Engineer: The target is a HIT domain-containing protein from Chloroflexota: MSTKCIFCDIRDGIIESEIIFENDSCFVINDIEPKASIHMLVIPKKHVNLITEFSNIDFDIFNDLFKAISSCSKISNINSSGYRVSINQGKNSGQMVDHLHLHLLGGNQLGEMV

The starting antibody Fv, numbered sequentially along each chain (H: heavy, L: light; target residues unprefixed), is: VH: QVQLVESGPGLVQPSQSLSITCTVSGFSLTDYALHWVRQSPGKGLEWLGVIGRGGSTAYNAAFISRLSITKDNSKSQVFFKMNSLQPNDTAVYYCDRMYPSPNEPPYWGQGTLVTVSA VL: DVLMTQSPLSLPVSLGDQASISCRSSQTLLNFQGLTFLEWYLQKPGQSPKLLIYKVSNRYYGVPDRFSGSGSGTDFTLKISRVEAEDLGVYYCFQKSHHPRTFGGGTKLEIK

Predicted complex (target, then binder):
């Protein structure tokens, strides 16, 4: 019986996936429906979701998430050409998985913010 | 050095429960998923289930009603329990270490033979 | 469940021969991400299976280049260009694309 969270199942090795990068607090995978030539999801290992519900300790997660953003931008060669980081929270943002994840987008000219 | 050692009862009576402990060394259960596979002459290799490095579980549907996998990270032990054994459950039972990335190999234990008397 | 069918069940060879082993799945092994997780294992007597090929065609570290994997969708092949004595044993294909993970029935590579 798998969990109800796909990112937790990927983290745990329940669902087979190719993990591009990993550090102590997070892992990175390619988005299944990319919106740019580079489209990665940077995902904390801890199952957390809405930033508005974070405890003080939960905010420490962002340190490792942004370290992963820095490393993955260099690995994919978008650090000089430019990239966008976005976080979708809640229904109006289009969030589909209730587990915090940062989108790393780049590799081509990106569209407007909205 | 990575080791996985299965410890089981050897012989089980029909309708009884099977308990196998997989004791691991050389790595942490918080870093790797641990899978269970059995091998029998009649059905060959069968994947039974997994406990992920974060503690999530998934089971082969054929076994889900009678199989439970748990672990104790601090003891480096994974526990396999299967109820209601029958003679066709006679097999060698393996625990396997796998990383969440498919690019790393599994490490298999040596296996433990479980015989269910007819 | 995804049924994995191997052929032949037994493959007698002479040393130095080329060998070819087939594995067919009852449904496509493309997963929800468009990835194919098909593996090949060799099991020698008294040993647990050892990984040879992952993701259809990637040789695992230390596996000789006489082993090659190919295929897509539902049809997969393992080839051994020149069989050596250490290659004898039972070969299994294994899919991890779908739950539950499933093995093929095995192909015994043996001397004529």
């Amino acid at each position: 019986m798998s969990t109800k969270c796909i990112f937790c199942d990927i983290r745990d090795g329940i669902i087979e996936s190719e993990i591009i990068f990993e550090n102590d607090s997070c892992f990175v995978i390619n988005d299944i429906e990319p919106k740019a030539s580079i489209h990665m999801l940077v995902i904390p290992k801890k199952h957390v979701n809405l930033i508005t519900e974070f405890s003080n300790i939960d905010f420490d997660i962002f340190n490792d998430l942004f370290k992963a953003i820095s490393s993955c931008s260099k690995i994919s060669n978008i650090n000089s050409s430019g990239y966008r980081v976005s976080i979708n929270q809640g229904k109006n943002s289009g969030q589909m998985v209730d587990h915090l994840h940062l989108h790393l987008l780049g590799g081509n000219q990106l569209g407007e913010m909205v | 050095q990575v080791q996985l050692v299965e410890s089981g009862p050897g012989l089980v009576q029909p309708s009884q429960s099977l308990s196998i402990t997989c004791t691991v060394s050389g790595f942490s259960l918080t870093d790797y998923a641990l899978h269970w596979v059995r091998q029998s002459p009649g059905k060959g290799l069968e994947w039974l289930g997994v406990i992920g490095r974060g503690g999530s579980t998934a089971y082969n549907a054929a076994f889900i009603s009678r199989l439970s996998i748990t672990k104790d990270n601090s003891k480096s032990q994974v526990f396999f329990k299967m109820n209601s054994l029958q003679p066709n459950d006679t097999a060698v039972y393996y625990c396997d270490r796998m990383y969440p990335s498919p690019n790393e190999p599994p490490y298999w234990g040596q296996g433990t033979l479980v015989t269910v008397s007819a | 469940d995804v049924l994995m069918t191997q052929s032949p069940l037994s493959l007698p060879v002479s040393l130095g021969d080329q060998a070819s082993i087939s594995c067919r799945s009852s449904q496509t092994l493309l997963n929800f991400q468009g990835l194919t997780f098909l593996e090949w294992y060799l099991q020698k007597p008294g040993q647990s299976p050892k990984l040879l090929i992952y993701k259809v065609s990637n040789r695992y570290y230390g596996v000789p280049d006489r082993f090659s994997g190919s295929g897509s969708g539902t049809d997969f092949t393992l080839k051994i260009s020149r069989v050596e004595a250490e290659d004898l044993g039972v070969y299994y294909c294994f899919q991890k694309s779908h739950h539950p993970r499933t093995f093929g029935g095995g192909t015994k590579l043996e001397i004529k």

Analyst: All structures and binding effects here are predicted from modelled interfaces, not measured.

Engineer: Should I prioritize L:F37→K + L:K55→R? The phenylalanine lies against E16 and S17, and the lysine forms a salt bridge with E18.

Analyst: No, predicted binding falls, so the start remains the reference. The variant has no reliable pose. Lost aromatic packing may outweigh the added charge, but either substitution could be responsible.

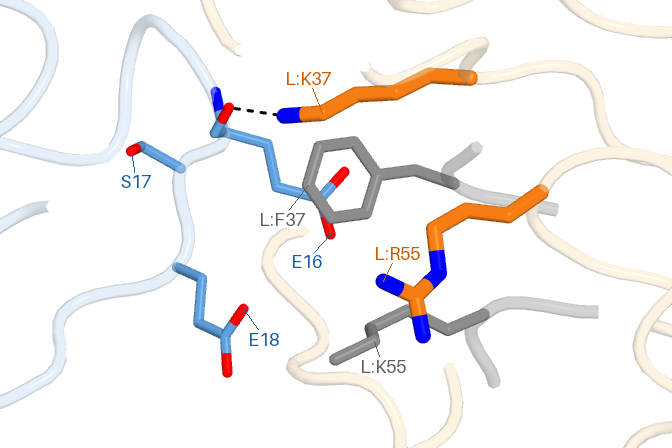
L:F37→K + L:K55→R near E16, S17 and E18, with old side chains gray, new ones orange and target residues blue. These views use one predicted model apiece and draw its polar contacts as dashes; a bond that most other predictions lack is treated as absent in the text.

Engineer: Which way would H:R53→Y move binding? This CDR-H2 arginine hydrogen-bonds to the R11 and D12 backbones and pairs with E22, though K45 is close.

Analyst: Sharply downward in the prediction, with no dependable pose. Tyrosine cannot form the E22 salt bridge, which probably matters more than relieving repulsion from K45.

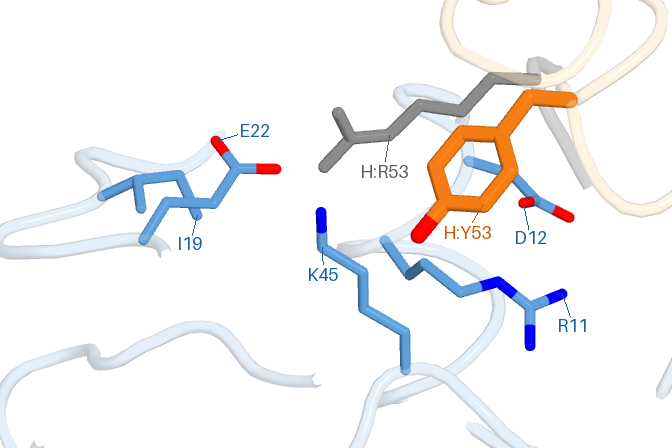
H:R53→Y with R11, D12, E22 and K45.

Engineer: Consider L:H99→N in CDR-L3, where histidine makes no lasting contact. Does it raise, lower or preserve binding?

Analyst: It raises predicted binding and becomes the reference. The asparagine and L:R101 both hydrogen-bond to the I14 backbone, and H:A33 meets G13. The compact amide seems to suit this loop, even though some contacts go, including H:Y99's bond to E22.

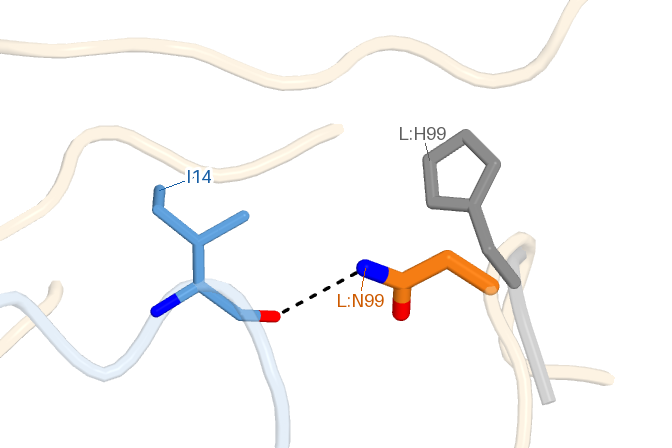
L:H99→N beside I14.

Engineer: Explain what H:R53→Y + H:Y99→N does. The arginine still pairs with E22, while the CDR-H3 tyrosine only grazes E16.

Analyst: It impairs modelled binding. H:Y53 keeps the backbone bonds to R11 and D12 but loses the salt bridge, and H:N99 has no stable contact. That again suggests the charge matters, though the second substitution may contribute.

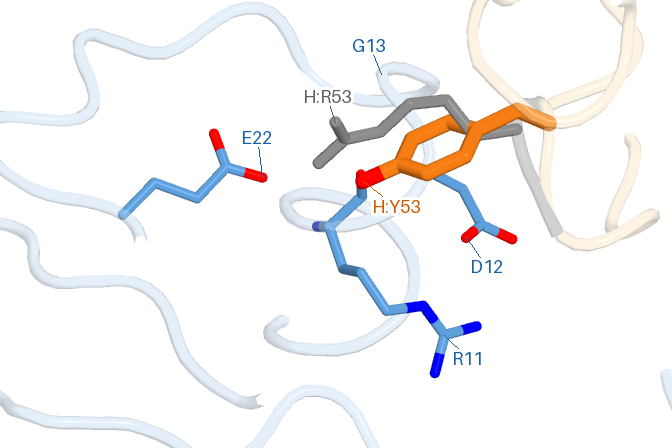
H:R53→Y with R11, D12, G13 and E22.

Engineer: Is L:F32→I + L:R101→H worth prioritizing? The CDR-L1 ring rests on I10 and I15; the arginine bonds to the I14 backbone and pairs with E16.

Analyst: No, expected binding drops steeply. The isoleucine only brushes target I32, and the histidine holds nothing steadily. Hydrophobic packing and a charge pair vanish together, so their shares are unclear.

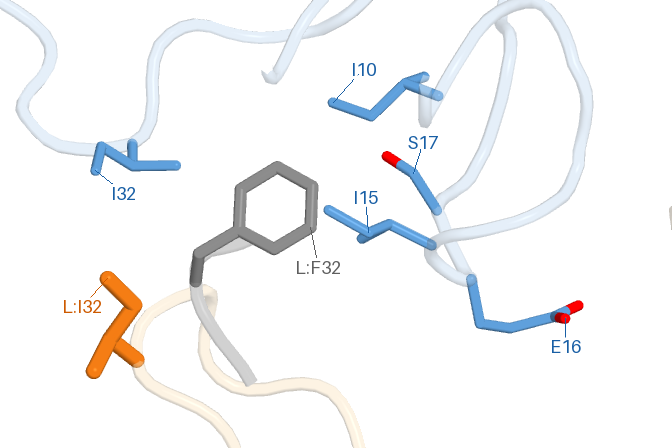
L:F32→I among target I10, I15 and I32.

Engineer: In what direction, if any, would L:L35→I move binding? The leucine just reaches E18.

Analyst: Predicted binding stays put, as does the reference. Isoleucine sits more closely against E18, but this similar side chain apparently adds little.

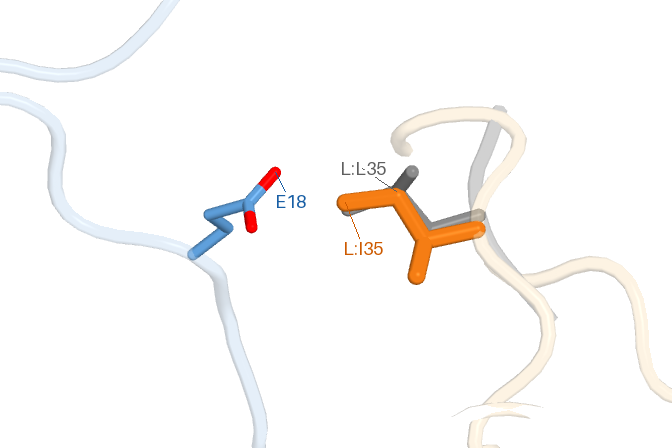
L:L35→I beside E18.

Engineer: Consider H:G52→L + H:S56→Y. The glycine skims D12 and I14, and the serine hydrogen-bonds to D12. Is binding raised, lowered or preserved?

Analyst: Greatly lowered in the model, with no trustworthy pose. Two bulky side chains plausibly crowd the spot where CDR-H2 approaches D12, though neither is tested alone.

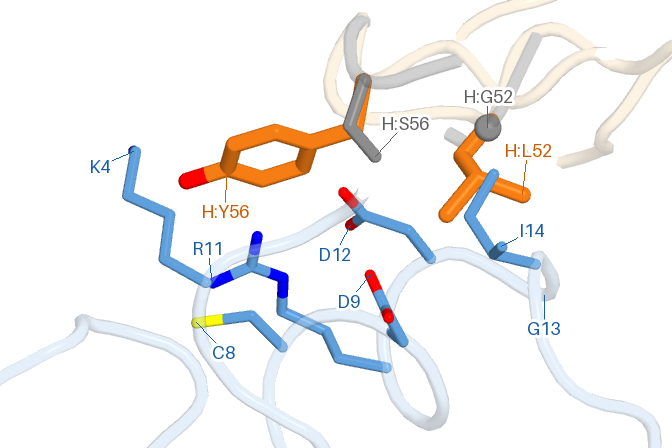
H:G52→L + H:S56→Y laid onto the earlier design's pose, near D12, G13 and I14.

Engineer: Explain the effect of H:Y59→P + L:L35→W. The tyrosine has no steady partner, and the leucine lightly touches E18.

Analyst: Computed binding is about unchanged, so neither is kept. Tryptophan packs against E18, proline grazes M1, and H:T57 gains hydrogen bonds to M1 and S2, while L:Q33 leaves S17. Bonds to a presumably flexible chain end may be worth little.

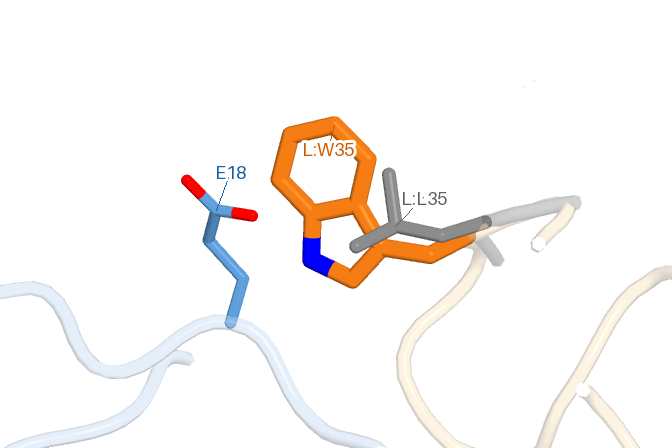
L:L35→W beside E18.

Engineer: Should I prioritize H:G54→S + H:Y99→L? The glycine's backbone bonds to D12, and the tyrosine grazes E16.

Analyst: Yes, predicted binding rises, and both enter the reference. Serine keeps the backbone bond and adds hydrogen bonds to R11 and D12, while leucine still only grazes E16. The small hydroxyl is the likelier explanation, but this trial cannot separate the two.

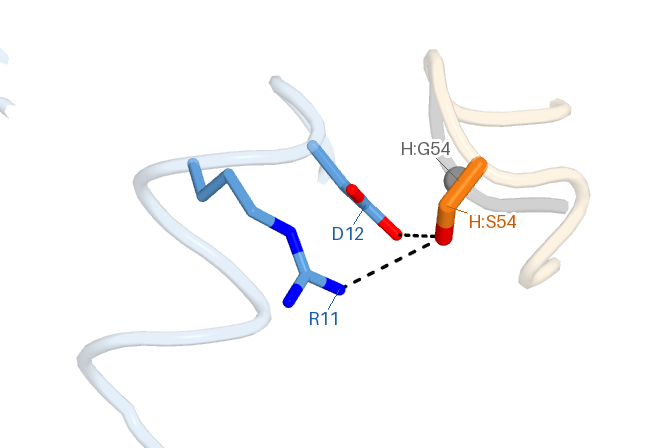
H:G54→S with R11 and D12.

Engineer: Which way would H:Y32→F move binding? This CDR-H1 tyrosine has no regular target contact.

Analyst: Neither way in the prediction, so tyrosine stays. Phenylalanine makes no contact either, suggesting the hydroxyl is irrelevant to the interface.

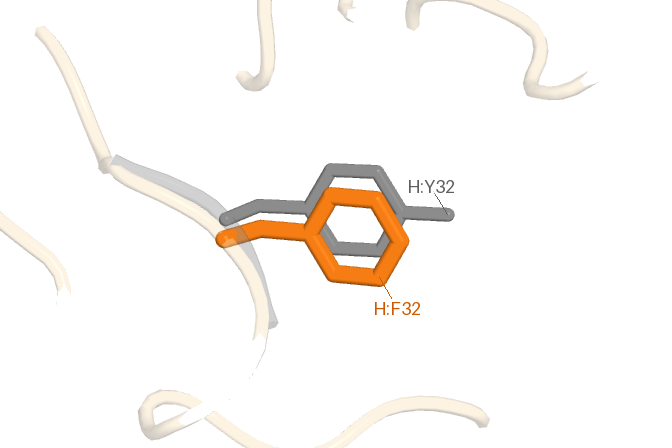
H:Y32→F, with no target residue close enough to draw.

Engineer: Consider L:N31→K + L:F32→K. The asparagine brushes E16 and target I32, and the ring covers I6, I10 and I15. What happens to binding?

Analyst: It is predicted to fall. L:K31 merely skims I15 and E16, L:K32 lies against target I32, and L:Q33 loses its hold on S17 and E18. Neither lysine finds a salt bridge, and charge probably suits the isoleucine patch poorly.

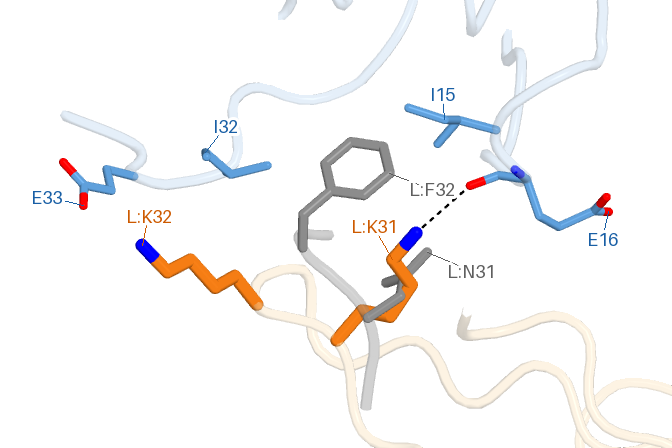
L:N31→K + L:F32→K near target I15, E16 and I32, with the old binder laid onto the new pose.

Engineer: Explain what H:T57→L + L:F32→Y does. The threonine is at the edge of I14, and the ring sits on those same three isoleucines.

Analyst: It weakens modelled binding. Leucine remains marginal at I14. Tyrosine keeps I10 and I15, trades I6 for target I32 and hydrogen-bonds to S17. These contacts don't readily explain the decline, and either substitution could cause it.

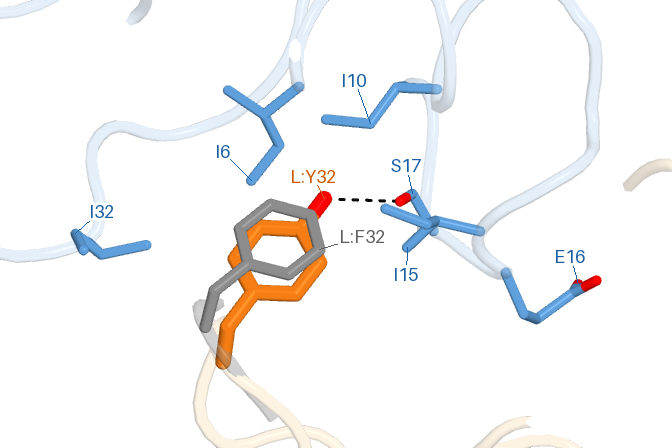
L:F32→Y with target I6, I10, I15, S17 and I32.

Engineer: Should L:L29→V + L:L35→I be a priority? The first leucine has no steady contact; the second now rests against E18.

Analyst: Yes, expected binding rises, making this the reference. Valine stays off the target and isoleucine still meets E18, but their neighbours gain: L:N31 bonds to the E16 backbone, L:F32 reaches S17, and L:Q33 packs against E18. CDR-L1 may be settling differently. L:L35→I alone was neutral on an earlier reference, so the valine or the combination may be responsible.

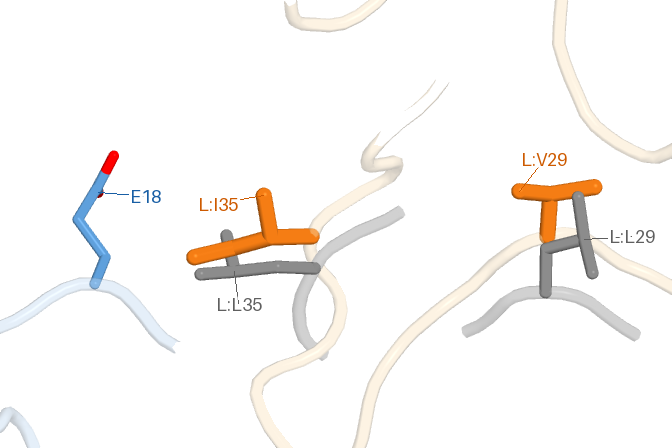
L:L29→V + L:L35→I with E18.

Engineer: In what direction would L:R101→K move binding? The arginine bonds to the I14 backbone and forms a salt bridge with E16.

Analyst: None to speak of in the prediction, so arginine stays. Lysine touches both residues only lightly. Perhaps a nearby positive charge suffices, especially with L:K96 available to pair with E16.

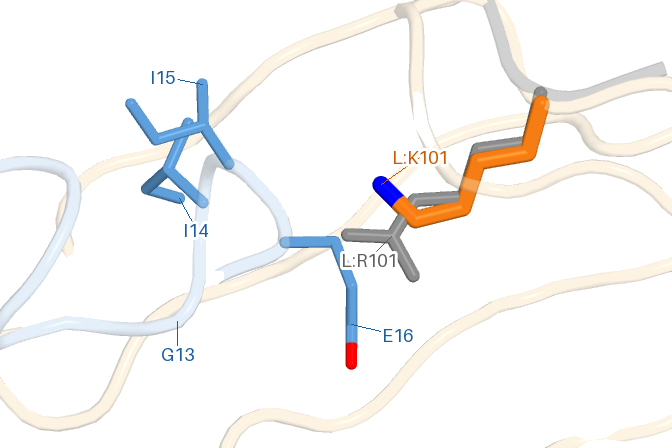
L:R101→K near I14 and E16.

Engineer: Consider L:N99→K, replacing the amide that bonds to the I14 backbone. Does it raise, lower or preserve binding?

Analyst: It lowers predicted binding. Lysine finds no stable partner, and L:R101 also loses its I14 bond, although L:F32 picks up target I32. Like the original histidine, lysine seems to lack asparagine's fit to this backbone.

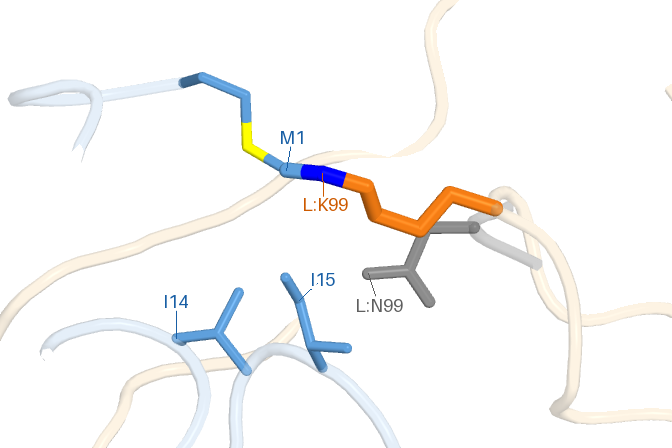
L:N99→K with M1, I14 and I15.

Engineer: Which design is best overall?

Analyst: The reference carrying H:G54→S + H:Y99→L + L:L29→V + L:L35→I + L:H99→N. It has a confidently modelled interface and is predicted to bind far better than the start: VH: QVQLVESGPGLVQPSQSLSITCTVSGFSLTDYALHWVRQSPGKGLEWLGVIGRSGSTAYNAAFISRLSITKDNSKSQVFFKMNSLQPNDTAVYYCDRMLPSPNEPPYWGQGTLVTVSA VL: DVLMTQSPLSLPVSLGDQASISCRSSQTVLNFQGITFLEWYLQKPGQSPKLLIYKVSNRYYGVPDRFSGSGSGTDFTLKISRVEAEDLGVYYCFQKSHNPRTFGGGTKLEIK

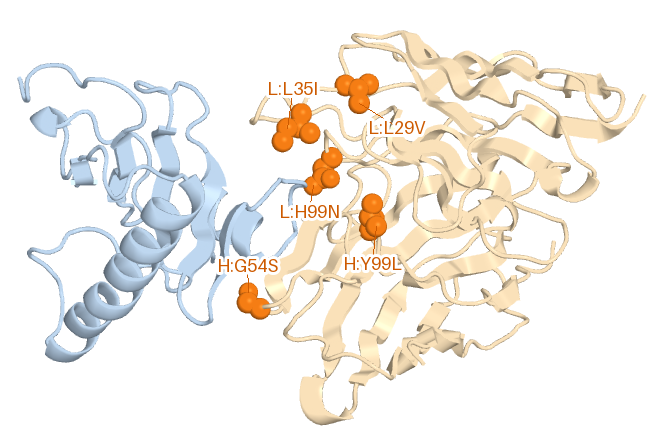
The whole final complex, with the target pale blue, the binder pale orange and side chains that differ from the start as orange spheres.

Engineer: What does this target want from a binder?

Analyst: The predictions favor a grip along I10 to E18. CDR-H2 supplies arginine at H:53 for E22 and small hydroxyls at H:54 and H:56 around D12. At I14, H:V50 packs while a short amide at L:99 bonds to the backbone. Phenylalanines at L:32 and L:37 cover the I10/I15 patch and E16/S17, respectively. Positive side chains at L:96 and L:101 face E16, and L:K55 pairs with E18.

They disfavor tyrosine at H:53 and lysine at L:99. From paired substitutions, and so less certainly, they also argue against bulk at H:52 and H:56 and against replacing either phenylalanine.